# Side-chain substitutions in a minibinder against a Nudix hydrolase domain

A phenylalanine sits on a helix of the target, a Nudix hydrolase domain-containing protein from Bacilli, with charged side chains on one side of its ring and a hydrophobic stretch of strand on the other. This is the site addressed by a 65-residue, three-helix minibinder. Nothing here has been assayed: all structures and effects on binding are a model's predictions.

Target sequence: MRDRASVILVENNKVGLIKRIRNGSIYYVFPGGGIEEGEHPETAAKREAFEELGVIVNVSKCIAKVDCNGTQYFFLAEILDGIFGTGQGEEYTDNNRDRGTYLPIWVEIEKLSYIDVKPKEVAITVQSIFN

Starting binder sequence: ETFAQLVNLASSVSDIALFYAGRGLRLPRAFAQAAARVFRELYRRDPGHPRWKDDHEYFAREANR

Here is the predicted structure of the unmutated complex.
């Protein structure tokens, strides 16, 4: 069981997600990853945003916590530097090898109800705050 | 960028760098380069601050390792 930290990035009525394609299934997750031992959740969110998206973010408040095989923290964040989708983490290599797509993408907030966003509870929260 | 935005950026950069250093990991070169630029600009705007110059020099060295 490992806790996770993710970022909610909203710009121009779009939210930054990671599109995953695996075994013919398409789903979307918020950018993030595992909180390491001794790491604060906010630091993990910042680090994972850098590693997955190539951006340095400021995180503000945790607007959602979801308990599923550990606690998942979701922080409102804003991009301070970098270009969304230019991450340099190992996940780009793994995505290419195992045919799992790992694609940073901006998605219209109103469209979140038409796609498989995990966790759905957080997608609903984003829509309620930003619509 | 406003000065406050640069300070927030420096804070986020410092948090990430401390994670890497605490685990004996090398900073990615692109990250070290971006960090060096942030602290150079902070030093330029606020040269009296006790740490901006030292932080710039640290990340500049990391970018060239």
């Amino acid at each position: 069981m490992r806790d996770r930290a993710s970022v909610i990035l909203v710009e121009n009525n779009k939210v930054g997600l990671i599109k995953r394609i695996r075994n013919g299934s398409i789903y979307y997750v918020f950018p993030g990853g595992g909180i390491e031992e001794g790491e604060h959740p906010e630091t993990a969110a910042k680090r994972e945003a850098f590693e997955e998206l190539g951006v340095i973010v400021n995180v503000s408040k945790c607007i959602a916590k979801v308990d599923c095989n550990g606690t998942q923290y979701f922080f409102l964040a804003e991009i301070l530097d970098g270009i969304f989708g230019t991450g340099q983490g190992e996940e780009y290599t793994d995505n290419n090898r195992d045919r799992g797509t790992y694609l940073p993408i901006w998605v219209e907030i109103e469209k979140l109800s038409y796609i498989d966003v995990k966790p759905k509870e957080v997608a609903i929260t984003v829509q309620s705050i930003f619509n | 960028e406003t000065f406050a935005q640069l300070v927030n950026l420096a804070s986020s950069v410092s948090d990430i760098a401390l994670f890497y250093a605490g685990r004996g990991l090398r900073l990615p070169r692109a990250f070290a380069q971006a960090a060096a630029r942030v602290f150079r600009e902070l030093y330029r705007r606020d040269p009296g601050h006790p740490r901006w110059k030292d932080d710039h020099e640290y990340f500049a060295r990391e970018a060239n390792r």

The binder's first helix supplies most of the starting interface, while its Pro28 and Phe31 meet that phenylalanine, target Phe50. Every substitution is in the binder, and each variant is built on, and compared with, the best design so far.

## p.Ser12Glu and p.Tyr20Met

The variant with p.Ser12Glu and p.Tyr20Met is predicted to be a far worse binder than the starting design. In helix 1, Ser12 originally rests against target Lys46 and hydrogen-bonds to the backbone of target Val57, while Tyr20 hydrogen-bonds to target Glu51. The variant cannot be placed reliably on the target. Both hydroxyls are gone, but this pair cannot show which change matters more. Neither is kept.

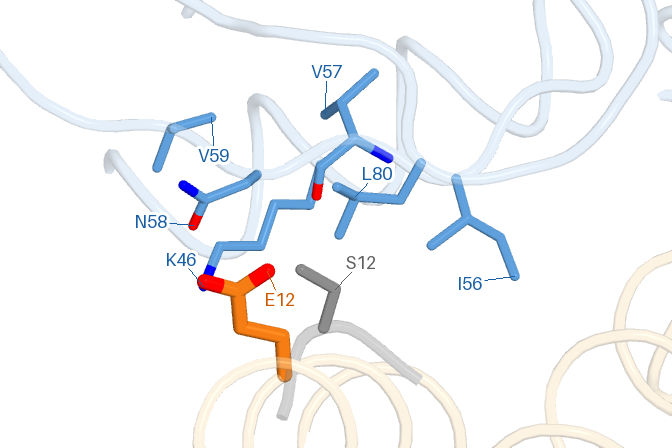
Binder p.Ser12Glu, with the old side chain gray, the new one orange, and target residues including Lys46 and Val57 blue. Throughout, dashed lines are the polar contacts of just the one model drawn; the text follows the consensus of the predictions, so the two can differ.

## p.Phe19Tyr

After p.Phe19Tyr, the binder is expected to bind more loosely. Phe19, in helix 1, lies against target Glu36, Glu39 and Arg47, whose side chains offer nonpolar stems as well as charged tips. Tyrosine yields no dependable binding arrangement; perhaps its added hydroxyl lacks room or a partner. Phe19 stays.

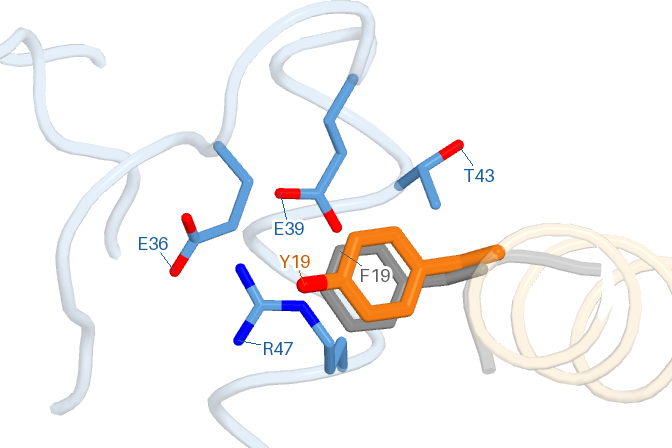
Binder p.Phe19Tyr beside target Glu36, Glu39, Thr43 and Arg47.

## p.Arg51Ile and p.Ala60Glu

The complex bearing p.Arg51Ile and p.Ala60Glu is predicted to be far looser than the starting one. Neither the binder's loop residue Arg51 nor its Ala60, in helix 3, touches the target consistently, and the variant's placement is uncertain. Contacts do not explain this result, though the binder's fold or charge balance may suffer. Both substitutions are dropped.

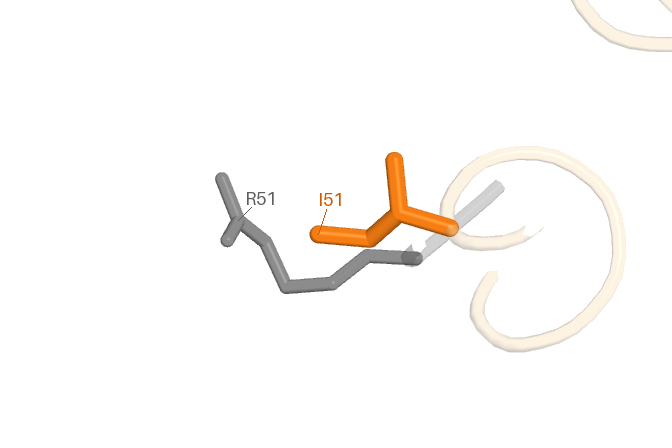
Binder p.Arg51Ile, with no target residue near enough to draw.

## p.Ile16Met

The p.Ile16Met variant looks, in the model, like a worse binder than the starting design. Ile16 sits in helix 1 against target Lys46 and Arg47, whereas methionine gives no trustworthy view of the contacts. Both residues are hydrophobic, so the likely difference is shape: a compact, branched side chain gives way to a longer, flexible one. Ile16 is retained.

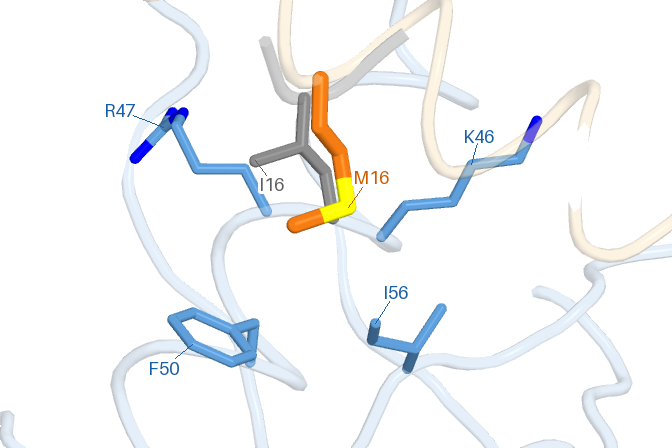
Binder p.Ile16Met among target Lys46, Arg47, Phe50 and Ile56.

## p.Ile16Tyr

With p.Ile16Tyr, predicted binding is much weaker. Isoleucine's fit against target Lys46 and Arg47 gives way to a complex with no well-defined arrangement. A bulky ring probably crowds this central spot, which agrees with the methionine result in suggesting that shape matters here. The substitution is set aside.

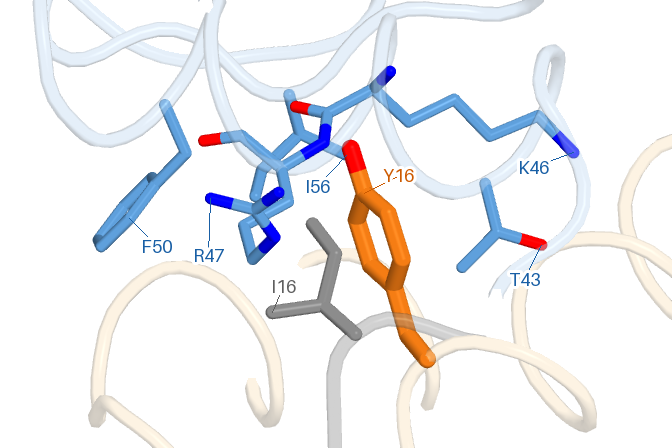
Binder p.Ile16Tyr with target Thr43, Lys46, Arg47, Phe50 and Ile56.

## p.Phe19Trp

The complex carrying p.Phe19Trp is computed to be looser than the starting one. Tryptophan keeps an aromatic face where Phe19 meets target Glu36, Glu39 and Arg47, but its own contacts cannot be assigned reliably. Taken with tyrosine, it suggests that being aromatic is not enough and that this surface suits the dimensions of a plain phenyl ring. Phe19 remains.

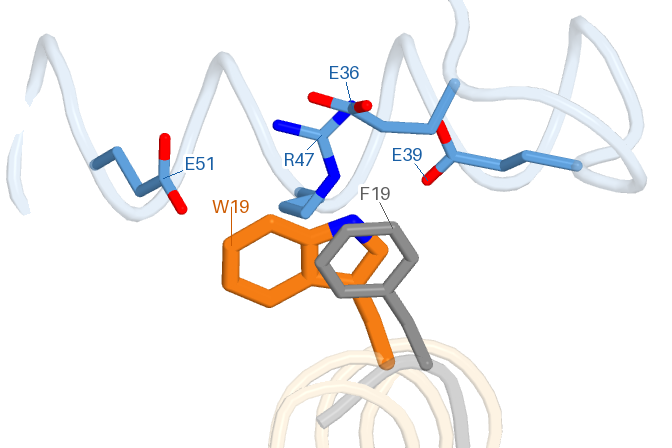
Binder p.Phe19Trp near target Glu36, Glu39, Arg47 and Glu51.

## p.Tyr20Gln

The p.Tyr20Gln variant is modelled as a far worse binder than the starting design. Tyr20 hydrogen-bonds to target Glu51, and with glutamine the binder finds no convincing position. Glutamine can also donate a hydrogen bond, but it is shorter and more flexible, so tyrosine's reach and rigidity may be what count. Tyr20 is kept.

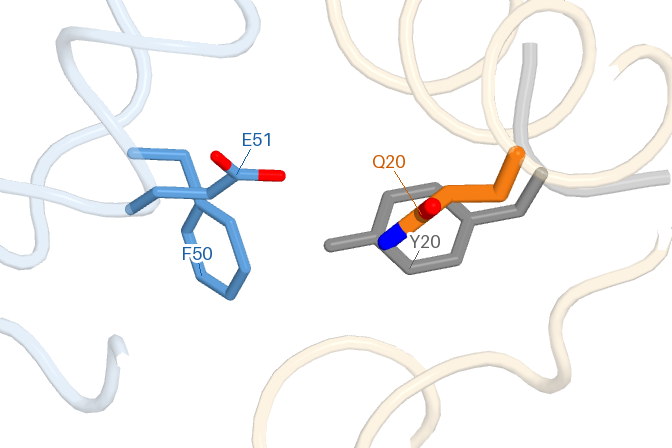
Binder p.Tyr20Gln, overlaid on the earlier design's pose, with target Phe50 and Glu51.

## p.Ser12Glu

After p.Ser12Glu alone, the binder is predicted to bind far more loosely. Serine fits beside target Lys46 and hydrogen-bonds to the backbone of target Val57; the glutamate variant has no reliable placement. A nearby lysine might seem to invite an acid, but glutamate is larger and cannot ordinarily donate a hydrogen bond, so it probably fits poorly this close to the backbone. This substitution is damaging even without p.Tyr20Met, and is dropped again.

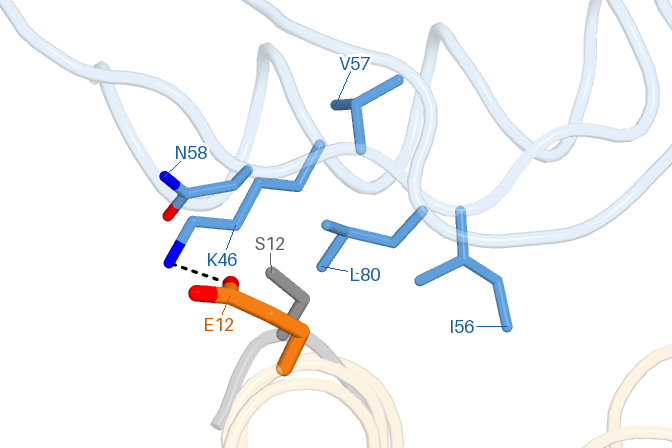
Binder p.Ser12Glu against target Lys46, Ile56, Val57, Asn58 and Leu80.

## p.Asp15Glu and p.Pro28Trp

The complex with p.Asp15Glu and p.Pro28Trp is expected to be much looser than the starting one. Asp15, in helix 1, forms a salt bridge with target Lys46, and Pro28, in the following loop, leans on target Phe50. The new contacts are uncertain. Glutamate's extra length could misalign the bridge, or tryptophan could crowd the target and reshape the loop, but these effects cannot be separated. Neither substitution is kept.

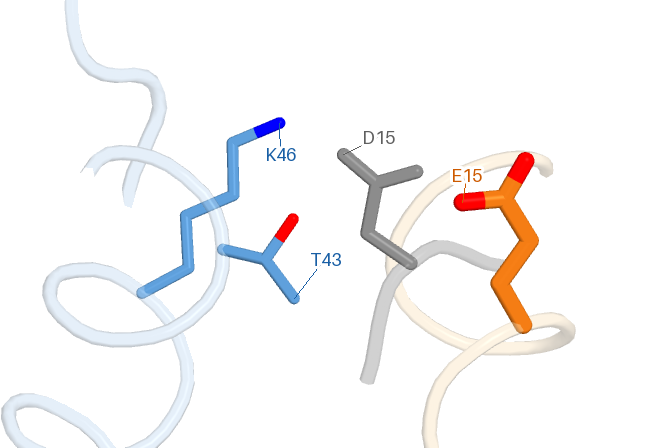
Binder p.Asp15Glu beside target Thr43 and Lys46.

## p.Phe31Leu

The p.Phe31Leu variant is predicted to be a far better binder than the starting design. Phe31, in helix 2, touches target Phe50 and Ile56, and leucine keeps only the Phe50 contact. Elsewhere, however, binder Ala30 now meets target Phe50, and binder Arg37 forms a salt bridge with target Asp81. The smaller side chain plausibly lets helix 2 settle against the target, so a local loss can accompany a broader gain. This becomes the best design so far.

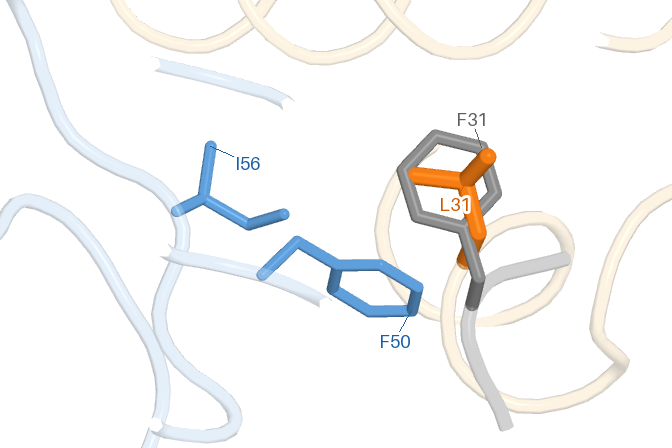
Binder p.Phe31Leu with target Phe50 and Ile56.

## p.Asn8His and p.Ile16Asp

After p.Asn8His and p.Ile16Asp, computed binding is far weaker. In the best design so far, Asn8 of helix 1 touches target Asn58, and Ile16 lies against target Lys46 and Arg47. The variant cannot be positioned with any certainty. Aspartate complements those positive charges on paper but removes the nonpolar surface that probably covers their stems. Histidine may also contribute, and both substitutions are discarded.

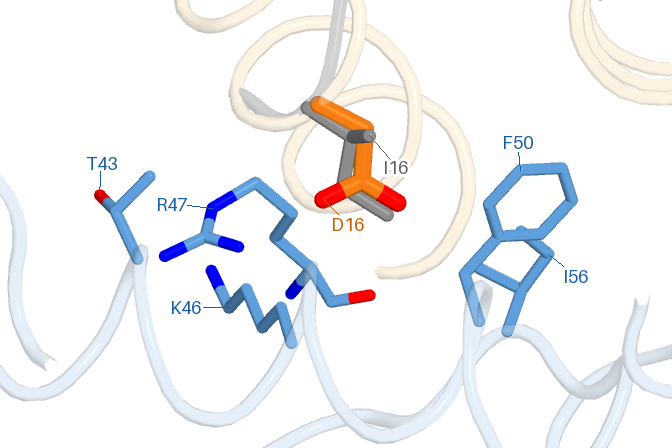
Binder p.Ile16Asp, overlaid on the earlier design's pose, with target residues including Lys46, Arg47 and Phe50.

## p.Glu1Met and p.Leu27Val

The complex bearing p.Glu1Met and p.Leu27Val is predicted to be tighter than with the best design so far. At the binder's N-terminus, Glu1 has no lasting target contact, whereas methionine grazes target Leu80, a suitable hydrophobic neighbor. Loop position 27 makes no consistent contact with either side chain, and binder Ala30 loses its contact with target Phe50. These small shifts do not clearly explain the gain, and neither substitution can take sole credit. Both are carried forward with p.Phe31Leu.

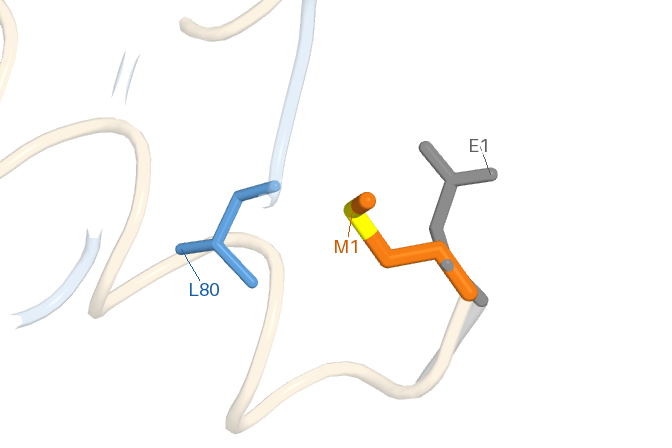
Binder p.Glu1Met near target Leu80.

## p.Ala4Glu

The p.Ala4Glu variant looks, by prediction, like neither a better nor a worse binder than the best design so far. Position 4 lies early in helix 1, and neither alanine nor glutamate engages the target steadily, so the added charge is probably accommodated by solvent. Ala4 stays.

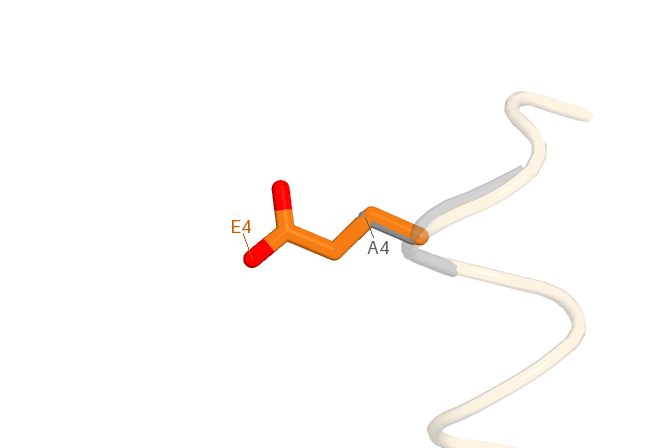
Binder p.Ala4Glu, with no target residue close enough to show.

## p.Ala35Gly

After p.Ala35Gly, the binder is expected to bind more tightly. This helix 2 position has no persistent target contact before or after. Yet binder Leu31 now reaches target Ile56, Ala30 regains target Phe50, and Met1 settles more fully against target Leu80. Glycine usually destabilizes a helix, but removing a methyl group here may allow a small adjustment that seats other side chains better. The substitution joins the best design so far.

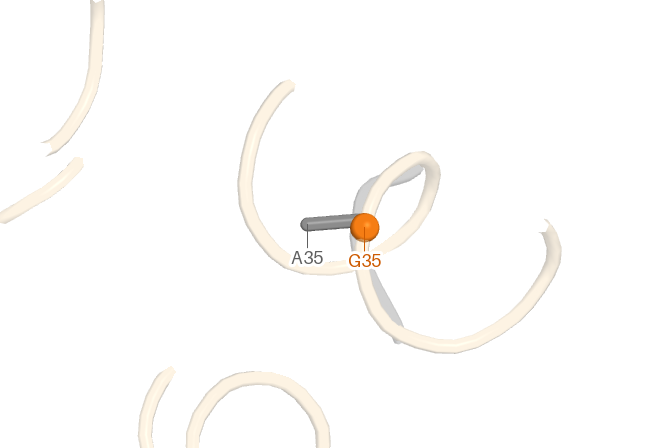
Binder p.Ala35Gly, with no target residue within drawing range.

## p.Trp52Tyr

The complex carrying p.Trp52Tyr is computed to be about as tight as with the best design so far. Neither aromatic side chain at this helix 3 position maintains contact with the target, and tyrosine may adequately fill any role tryptophan has within the binder. Trp52 is retained.

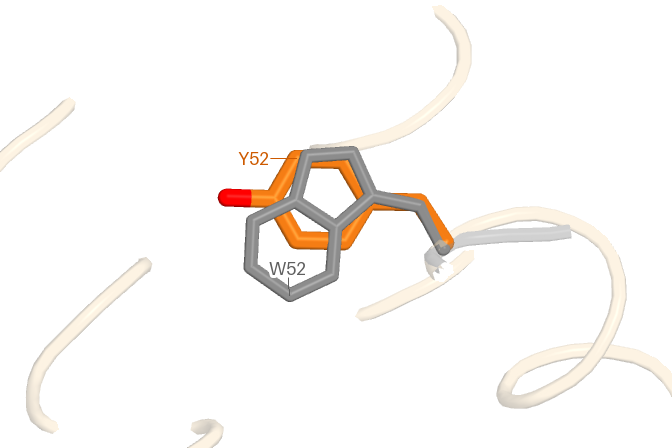
Binder p.Trp52Tyr, with no target residue near enough to appear.

## p.Phe19Leu

The p.Phe19Leu variant is modelled as a worse binder than the best design so far. Leucine keeps the contacts with target Glu39 and Arg47 and picks up Thr43, but loses Glu36. It seems unable to span the patch as the flat ring does. With tyrosine and tryptophan also faring worse, both the size and the shape of phenylalanine appear to matter, and it stays.

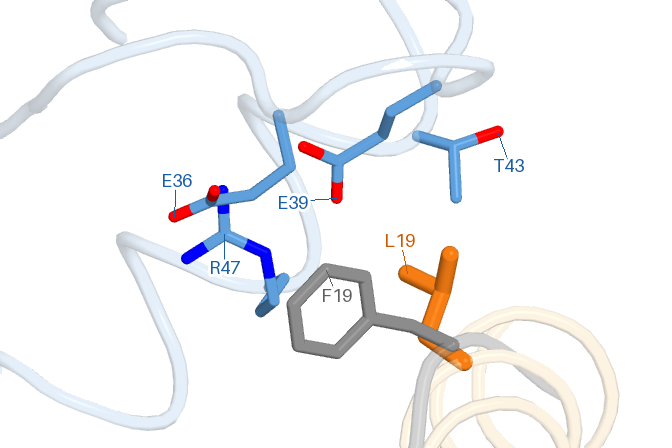
Binder p.Phe19Leu among target Glu36, Glu39, Thr43 and Arg47.

## p.Asp54Asn

After p.Asp54Asn, the binder is predicted to bind much as before. The substitution removes a negative charge from helix 3 while preserving side-chain size. Neither residue holds a contact with the target, which fits the lack of effect. It is not carried forward.

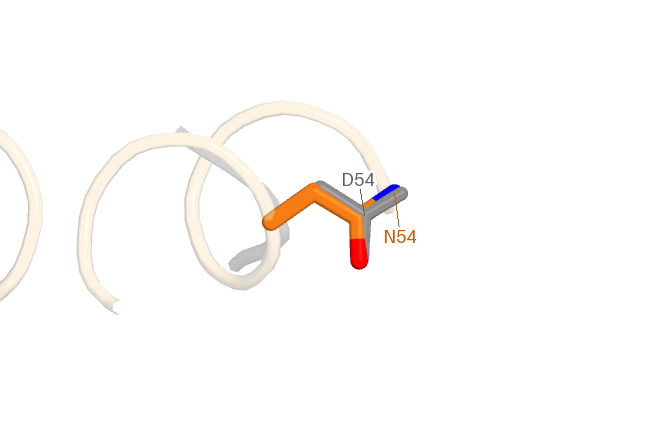
Binder p.Asp54Asn, with no target residue close enough to include.

## The resulting design and what the target wants

The best design overall combines p.Glu1Met, p.Leu27Val, p.Phe31Leu and p.Ala35Gly. It is predicted to bind far better than the start, and its interface is modelled with confidence.

Final binder sequence: MTFAQLVNLASSVSDIALFYAGRGLRVPRALAQAGARVFRELYRRDPGHPRWKDDHEYFAREANR

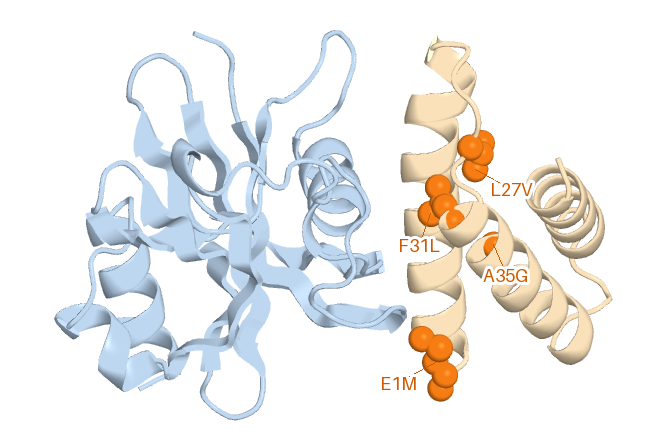
The whole final complex, with the target pale blue, the binder pale orange, and side chains that differ from the start as orange spheres.

The predictions favor a first helix with closely fitted side chains. They prefer a small hydroxyl at binder Ser12 for the backbone of target Val57, and a branched hydrophobe at Ile16 against target Lys46, Arg47 and Phe50. Further along, they prefer a plain phenyl ring at Phe19 across target Glu36, Glu39 and Arg47, and a long, rigid hydrogen-bond donor at Tyr20 for target Glu51. Binder Asp15 pairs with target Lys46, Arg23 hydrogen-bonds to the backbone of target Glu37, and Leu9 and Val13 cover target Ile56, although no variant tests these individually.

In helix 2, the predictions favor less bulk. Leucine at 31 and glycine at 35 go with an arrangement in which binder Pro28, Ala30 and Leu31 gather around target Phe50 and binder Arg37 reaches target Asp81. Binder Met1, against target Leu80, is supported only as a pair with Val27.

The predictions disfavor glutamate at binder position 12, longer or bulkier residues at 16, any tested replacement at 19, and glutamine at 20. In particular, they give no support to adding an acid simply because a target lysine or arginine is nearby. Binder positions 4, 52 and 54 tolerate the substitutions tried, but the paired change at 51 and 60 warns that residues outside the interface can still weigh heavily on predicted binding.